Mutations in a nanobody directed at a DUF3606 domain-containing protein

The target is a DUF3606 domain-containing protein, with the sequence: MNWQSITRNWGLTAERLPQRFPHLDSDELRARPRSREELTAEIARRHDLTLQEAERELDDWAFALGAAQKLDRLAG

The starting nanobody, numbered sequentially along its chain rather than by an antibody scheme, is: QVQLVESGGGLVQAGGSLRLSCAASRRLFRRSIIAWFRQAPGKEREFVAKIDWKGGSTTYGDSVKGRFTISRDNAEYLVYLQMDSLKPEDTAVYYCAARHRALPYPLNEGYRYWGQGTQVTVSS

Here is the predicted structure of the unmutated complex.
């Protein structure tokens, strides 16, 4: 899991994040890229999670996204 | 501390009934989808039933549909699994699990909190 790799295309990331975290807004995200820490805090606040819970959910999402991208390349 | 605690397991004859209870902390109960899973020895964990937050929408695994009923008591922070017409193949450890209601997960994934399990044994 590599945050820089996953966020290389922030526009796509901003589109995908609300699919898992529906209280985030794609337009707000797209306007300004977030650091991992900023995003974690924003997820926590908007979804009534602790910071630890939000970090866990974001890590799982990022891992799943990386795995899906790898499978897409292999299935090609 | 966030906890889920199952109770009500035991030994019952085939054709009998049993009700399992899942006690949840107030915080977890109010913000989660709560589900029952089961695991028999040597088998993979199997989804049994889930009940969503408020409104009471329920979903059942195919193997238990029509025989099991999931329900909730909002005042006591309890979720029940009423098991009727029990069969020997229902023998398993039954687990209560919770996931955040605000997070959309693929089918039966995202359960981050688990109880210790309660044994149900159905004799023939």
């Amino acid at each position: 899991m590599n945050w820089q790799s996953i966020t290389r295309n922030w526009g796509l990331t901003a589109e995908r994040l609300p699919q898992r975290f529906p209280h985030l807004d794609s337009d707000e995200l797209r306007a300004r890229p977030r650091s991992r820490e900023e995003l974690t805090a924003e997820i926590a606040r908007r979804h009534d999670l602790t910071l630890q819970e939000a970090e866990r959910e974001l890590d799982d999402w990022a891992f799943a996204l990386g795995a899906a991208q790898k499978l897409d390349r292999l299935a090609g | 501390q966030v906890q889920l605690v199952e109770s009500g397991g035991g030994l019952v004859q085939a054709g009998g009934s049993l009700r399992l209870s899942c006690a949840a902390s107030r915080r977890l109960f109010r913000r989660s989808i709560i589900a029952w899973f089961r695991q028999a020895p040597g088998k993979e964990r199997e989804f049994v039933a889930k009940i969503d937050w408020k409104g009471g929408s329920t979903t059942y695994g195919d193997s238990v549909k029509g025989r099991f009923t999931i329900s909730r008591d909002n005042a006591e922070y309890l979720v029940y699994l009423q098991m009727d017409s029990l069969k020997p193949e229902d023998t398993a450890v039954y687990y209560c699990a919770a996931r955040h209601r605000a997070l959309p997960y693929p089918l039966n994934e995202g359960y981050r909190y688990w109880g210790q399990g309660t044994q149900v044994t159905v004799s023939s």

All structures and effects on binding described here are computed predictions, not measurements.

1. The nanobody mutations R31K in CDR1 and H100K in CDR3 are together predicted to be damaging relative to the working design, which at this point is the starting sequence. Lysine keeps the positive charge at 31 and adds one at 100. Neither sequence is placed reliably on the target, so contacts cannot explain the difference.

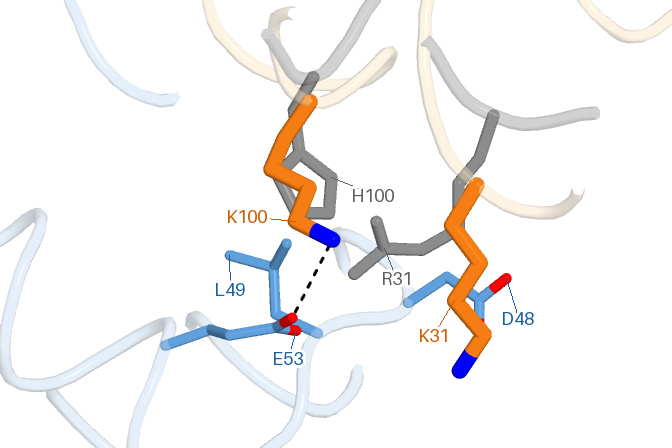
R31K and H100K with target D48, L49 and E53; in the close-ups, old side chains are gray, new ones orange and target residues blue. Here and below, any dashes link polar atoms that lie close in one sampled model; the description keeps to bonds found in a majority of the models.

2. Y113S, in CDR3, is predicted to be damaging. Serine retains a hydroxyl but loses the aromatic ring and most of the reach of tyrosine. With the binding mode uncertain before and after, no particular contact can be blamed.

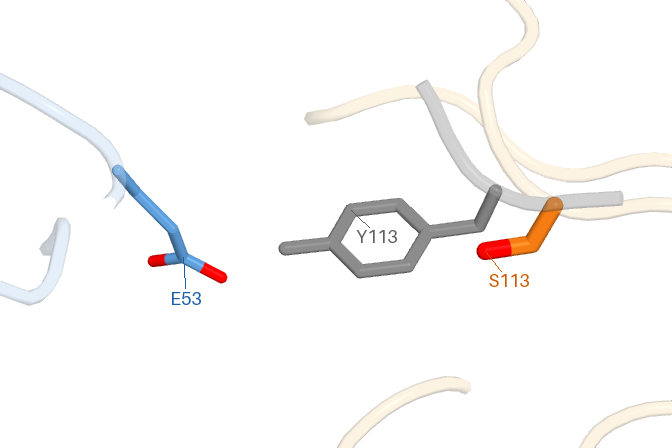
Y113S with target E53.

3. For R31L combined with R112N in CDR3, the prediction is a damaging effect. Both positions give up a positive charge, one for a hydrophobic side chain and the other for a short amide. The complex remains poorly defined, and the two effects cannot be separated.

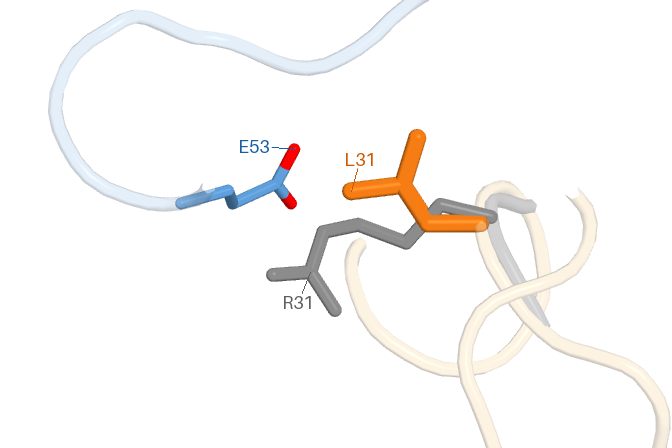
R31L with target E53, the old binder superposed on the new pose.

4. Y113E is predicted to be damaging. An acid in place of the aromatic ring fares poorly, as serine does, which suggests that tyrosine offers something these polar replacements lack. No dependable pose shows what that is.

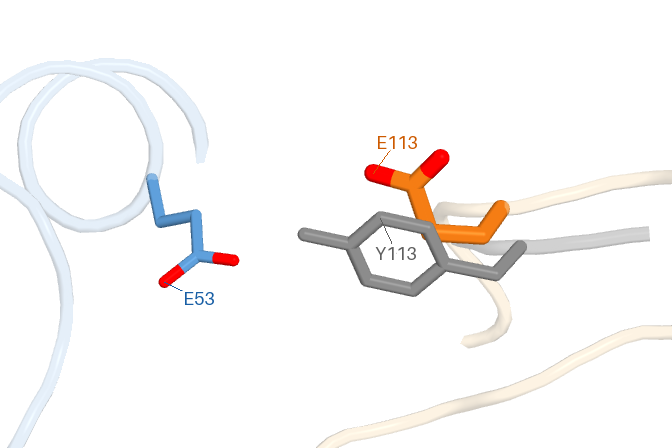
Y113E with target E53.

5. A damaging effect is predicted for Y105H, in CDR3. Histidine is still aromatic and can form hydrogen bonds, but it is shorter and has no phenolic hydroxyl. The nanobody again finds no settled position, leaving the cause open.

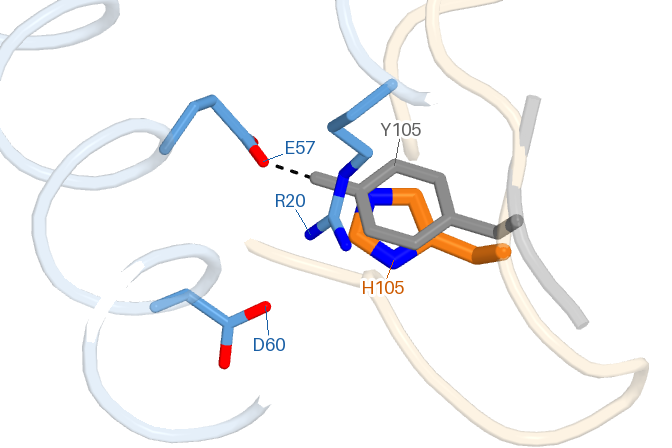
Y105H with target R20, E57 and D60.

6. R112W is predicted to be damaging. It trades a flexible cation for a large, rigid, neutral ring system. Either the lost charge or the added bulk could matter, but the docking is too uncertain to say.

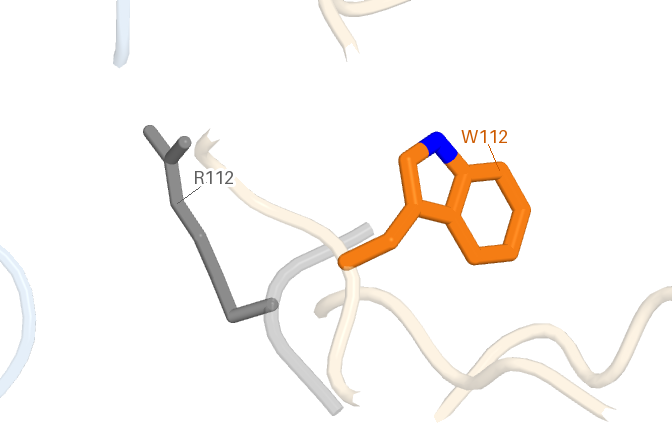
R112W, the old binder superposed on the new pose, with no target residue near enough to draw.

7. The pair R31E and Y105I is predicted to be damaging. The first reverses a charge in CDR1, and the second puts a branched side chain with no hydrogen-bonding group into CDR3. There are no trustworthy contacts by which to divide the loss between them.

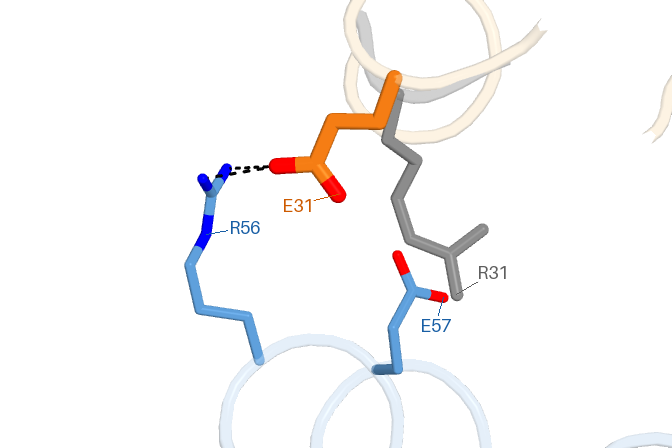
R31E with target R56 and E57, the old binder superposed on the new pose.

8. L103N, in CDR3, is predicted to be damaging. Asparagine is close to leucine in size but polar, so hydrophobic character may be useful here. This is an inference from chemistry alone, since neither complex is well defined.

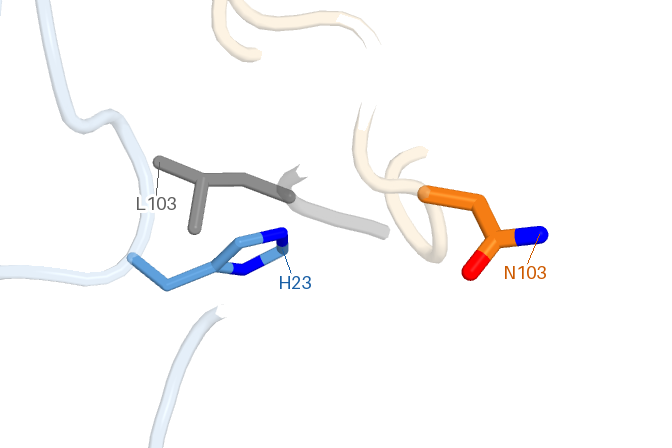
L103N with target H23, the old binder superposed on the new pose.

9. Combining H100G with P104R is predicted to be damaging. Gaining a glycine and losing a proline should both loosen CDR3, and the arginine adds charge. A more mobile loop could be harder to order on the target, although no reliable structure supports this.

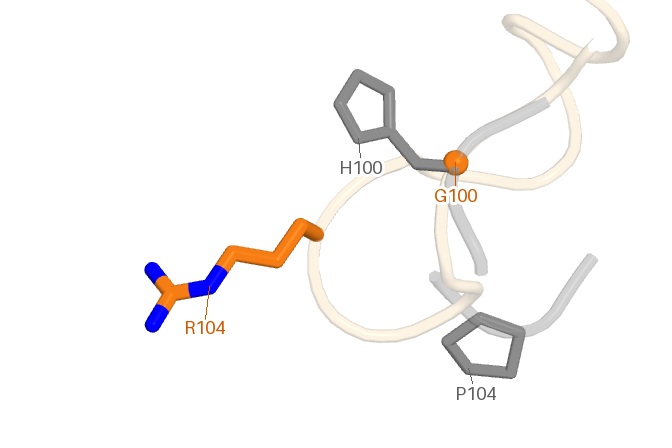
P104R and H100G, the old binder superposed on the new pose, with no target residue near enough to draw.

10. R112L is likewise predicted to be damaging. Leucine is much smaller than tryptophan yet also does worse than arginine, which points toward the lost charge more than toward bulk. The pose is still unresolved, and the starting sequence remains the working design.

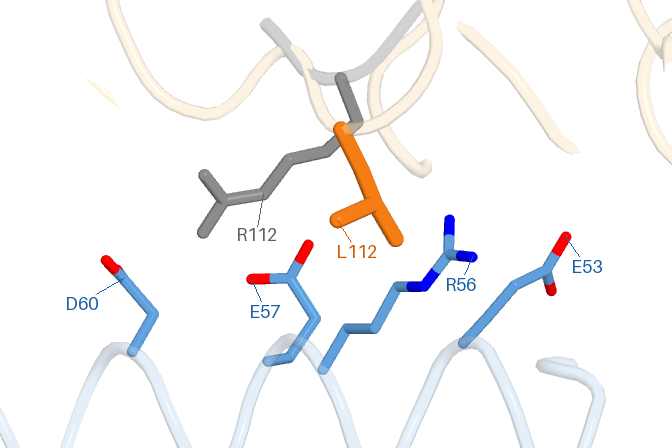
R112L with target E53, R56, E57 and D60.

11. G55S in CDR2, together with H100P in CDR3, is predicted to be advantageous. The nanobody now adopts a well-defined pose, in which P100 rests against L49 in a target loop while S55 makes no consistent contact with the target. Proline offers a nonpolar surface suited to leucine and may also stiffen CDR3. It is thus the more visible candidate, but neither mutation is examined alone, and serine could act indirectly. Both enter the working design.

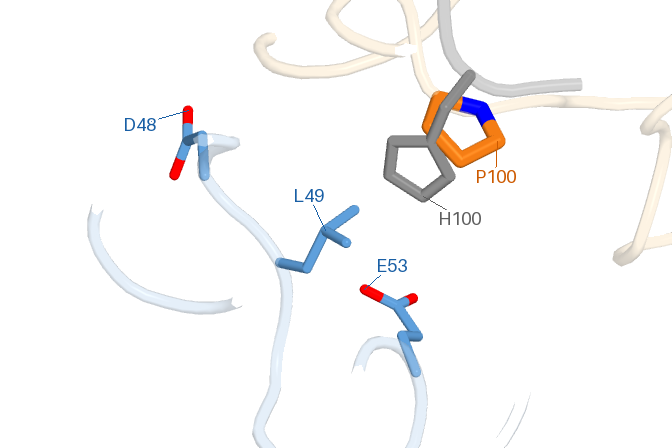
H100P with target D48, L49 and E53.

12. Y113R is predicted to be severely damaging. In the working design, Y113 lies against target E53, on a helix, and hydrogen-bonds to it; with arginine, the defined pose disappears. Although arginine could in principle pair with glutamate, it fails here, as serine and glutamate did earlier. The site appears to favor a ring that both covers E53 and positions a hydroxyl.

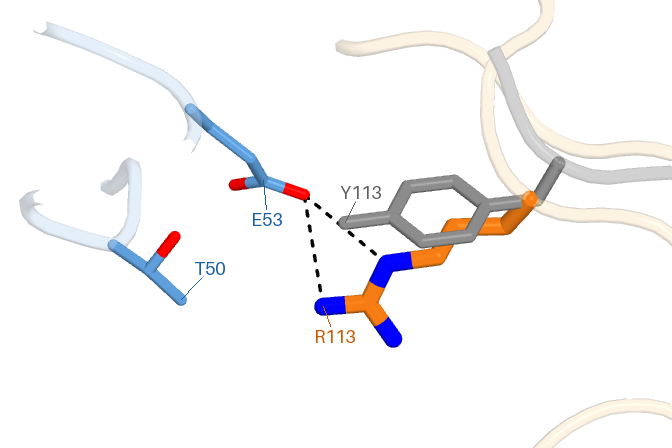
Y113R with target T50 and E53.

13. For R31N with R112D, the predicted effect is severely damaging. Nanobody R31 ordinarily touches target D48 and forms a salt bridge with E53. R112 bridges to target E57 and D60 while lying against the like-charged R56. The variant has no reliable pose, plausibly because it removes both cations from an acidic surface and introduces a repelling carboxylate.

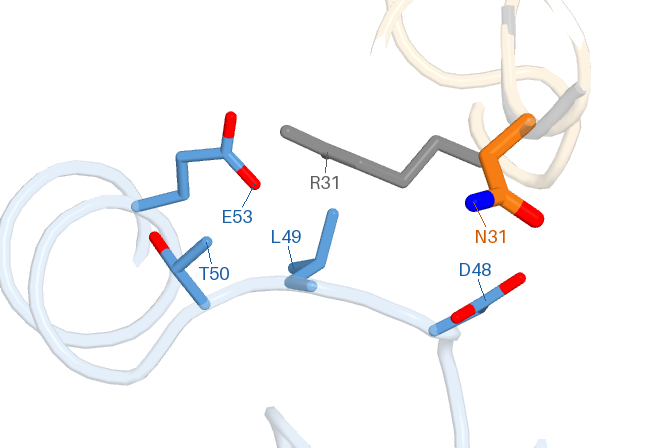
R31N with target D48, L49, T50 and E53, the variant superposed on the earlier design's pose.

14. A102F, in CDR3, is predicted to be damaging. Alanine touches target H47, and phenylalanine keeps that contact while extending to H23 and D48. The broader contact brings no benefit, perhaps because the rigid ring crowds the site or shields polar groups from water without pairing with them.

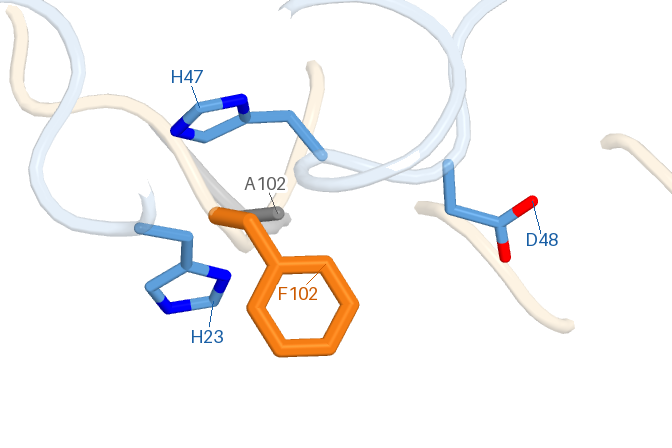
A102F with target H23, H47 and D48.

15. R112E by itself is predicted to be severely damaging. The salt bridges from R112 to target E57 and D60 can no longer form, and the pose becomes uncertain. Glutamate might have complemented target R56, but the two acids seem to dominate. A need for positive charge also fits the results with tryptophan and leucine, and the paired variants containing asparagine or aspartate.

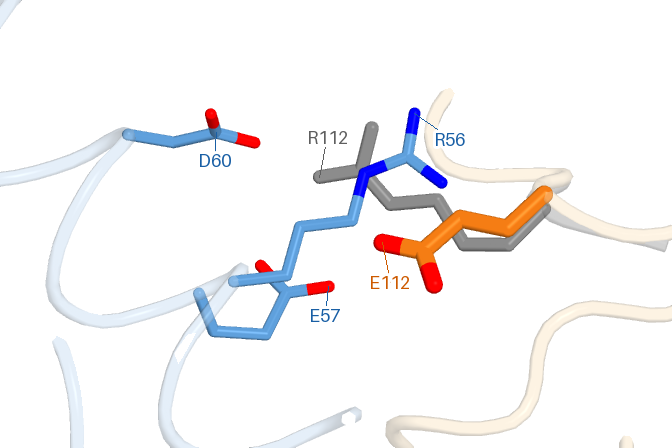
R112E with target R56, E57 and D60, the variant superposed on the earlier design's pose.

16. R31G and L103T together are predicted to be damaging. Glycine removes the side chain that reaches target D48 and E53. Threonine shortens and makes more polar a leucine that nestles against target F21, H47 and E57. The pose is no longer dependable, and either change could be responsible.

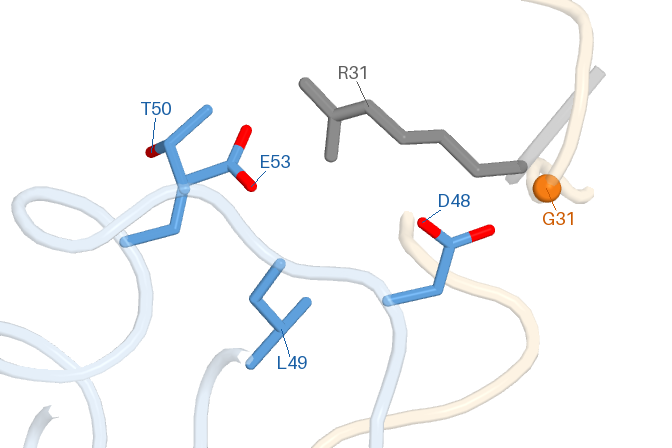
R31G with target D48, L49, T50 and E53, the variant superposed on the earlier design's pose.

17. A102L is predicted to be advantageous. Leucine, like alanine, contacts target H47, so no new partner explains the gain. A medium-sized aliphatic side chain may cover the histidine more fully than a methyl group without intruding on H23 and D48 as phenylalanine does. L102 joins S55 and P100 in the working design.

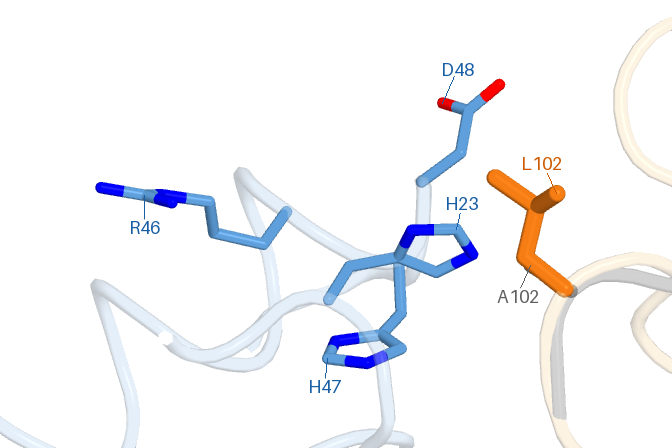
A102L with target H23, R46, H47 and D48.

18. The combination of L103P and Y105F is predicted to be severely damaging. In the working design, L103 sits among target F21, H47, L49 and E57, and Y105 leans on E57 and hydrogen-bonds to it. Proline shortens the hydrophobic side chain and constrains the backbone, while phenylalanine lacks the hydroxyl. The defined pose is lost, and the share of each mutation is unknown.

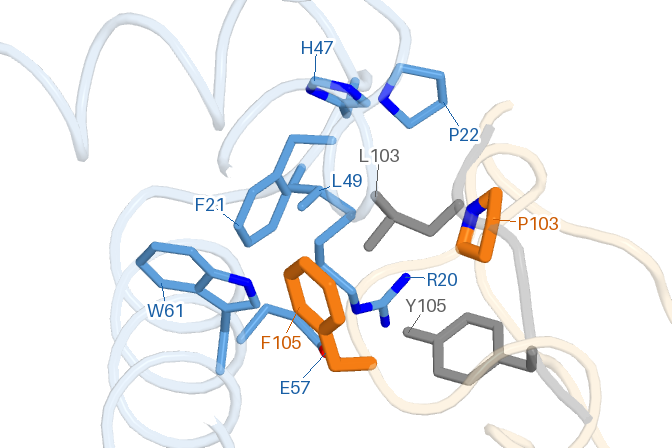
L103P and Y105F with target R20, F21, P22, H47, L49, E57 and W61, the variant superposed on the earlier design's pose.

19. P104V is predicted to be strongly advantageous. Valine preserves proline's contact with target P22 and its backbone hydrogen bond to target R20, and adds a bond between its own main chain and that of R20. Nanobody L103 and Y105 also come against R20, and R27 in CDR1 gains a salt bridge with target E53, while R31 loses contact with D48. Valine probably helps by supplying the backbone NH that proline lacks while remaining compact and nonpolar. The NH may not suffice, since the earlier variant with arginine here and H100G was damaging. V104 is retained.

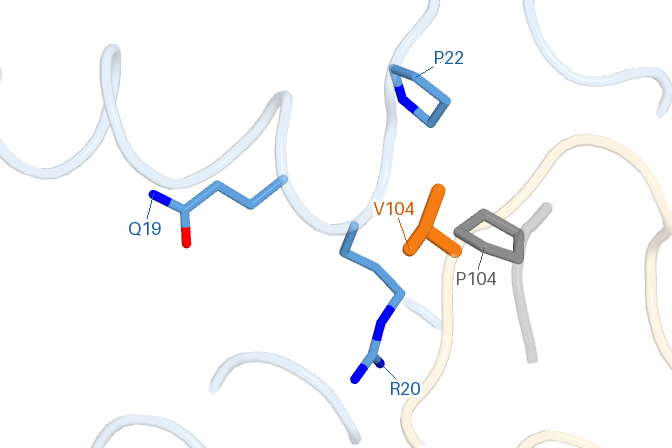
P104V with target Q19, R20 and P22.

The best design overall carries G55S, H100P, A102L and P104V. It has a confidently modelled interface and is predicted to bind far better than the starting nanobody. Its sequence is: QVQLVESGGGLVQAGGSLRLSCAASRRLFRRSIIAWFRQAPGKEREFVAKIDWKSGSTTYGDSVKGRFTISRDNAEYLVYLQMDSLKPEDTAVYYCAARPRLLVYPLNEGYRYWGQGTQVTVSS

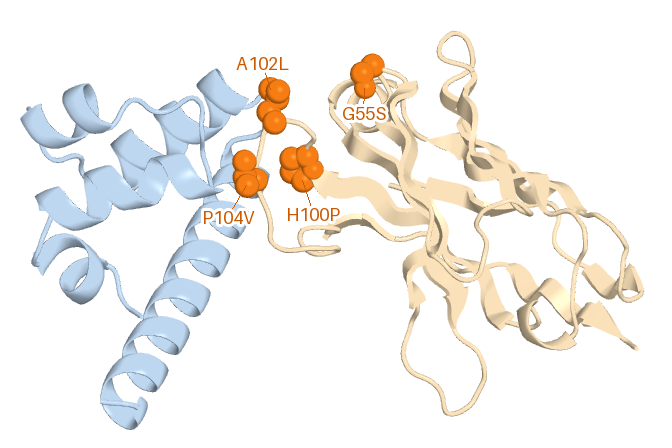
The whole final complex, with the target pale blue, the binder pale orange and the side chains that differ from the start as orange spheres.

Against this target, the predictions favor a nonpolar stretch of CDR3 supported by charged and hydrogen-bonding residues. Nanobody P100 meets target L49, L102 covers H47, and L103 lies among R20, F21, H47, L49 and E57. At 104 they favor valine, which touches target P22 and leaves its main chain free to pair with R20. The acidic face of the target helix is matched by arginines and tyrosines: R27, R31 and Y113 engage E53, Y105 hydrogen-bonds to E57, and R112 bridges E57 and D60 despite the nearby target R20 and R56. The evidence for R112 and Y113 includes single mutations from a defined pose, whereas R31 changes only in combinations and R27 is never varied.

The predictions disfavor removing or reversing the charge at 112, replacing either tyrosine, placing a polar residue at 103, and enlarging 102 to phenylalanine. They favor side chains sized to their sites, and a main chain able to hydrogen-bond, over simply touching more of the target.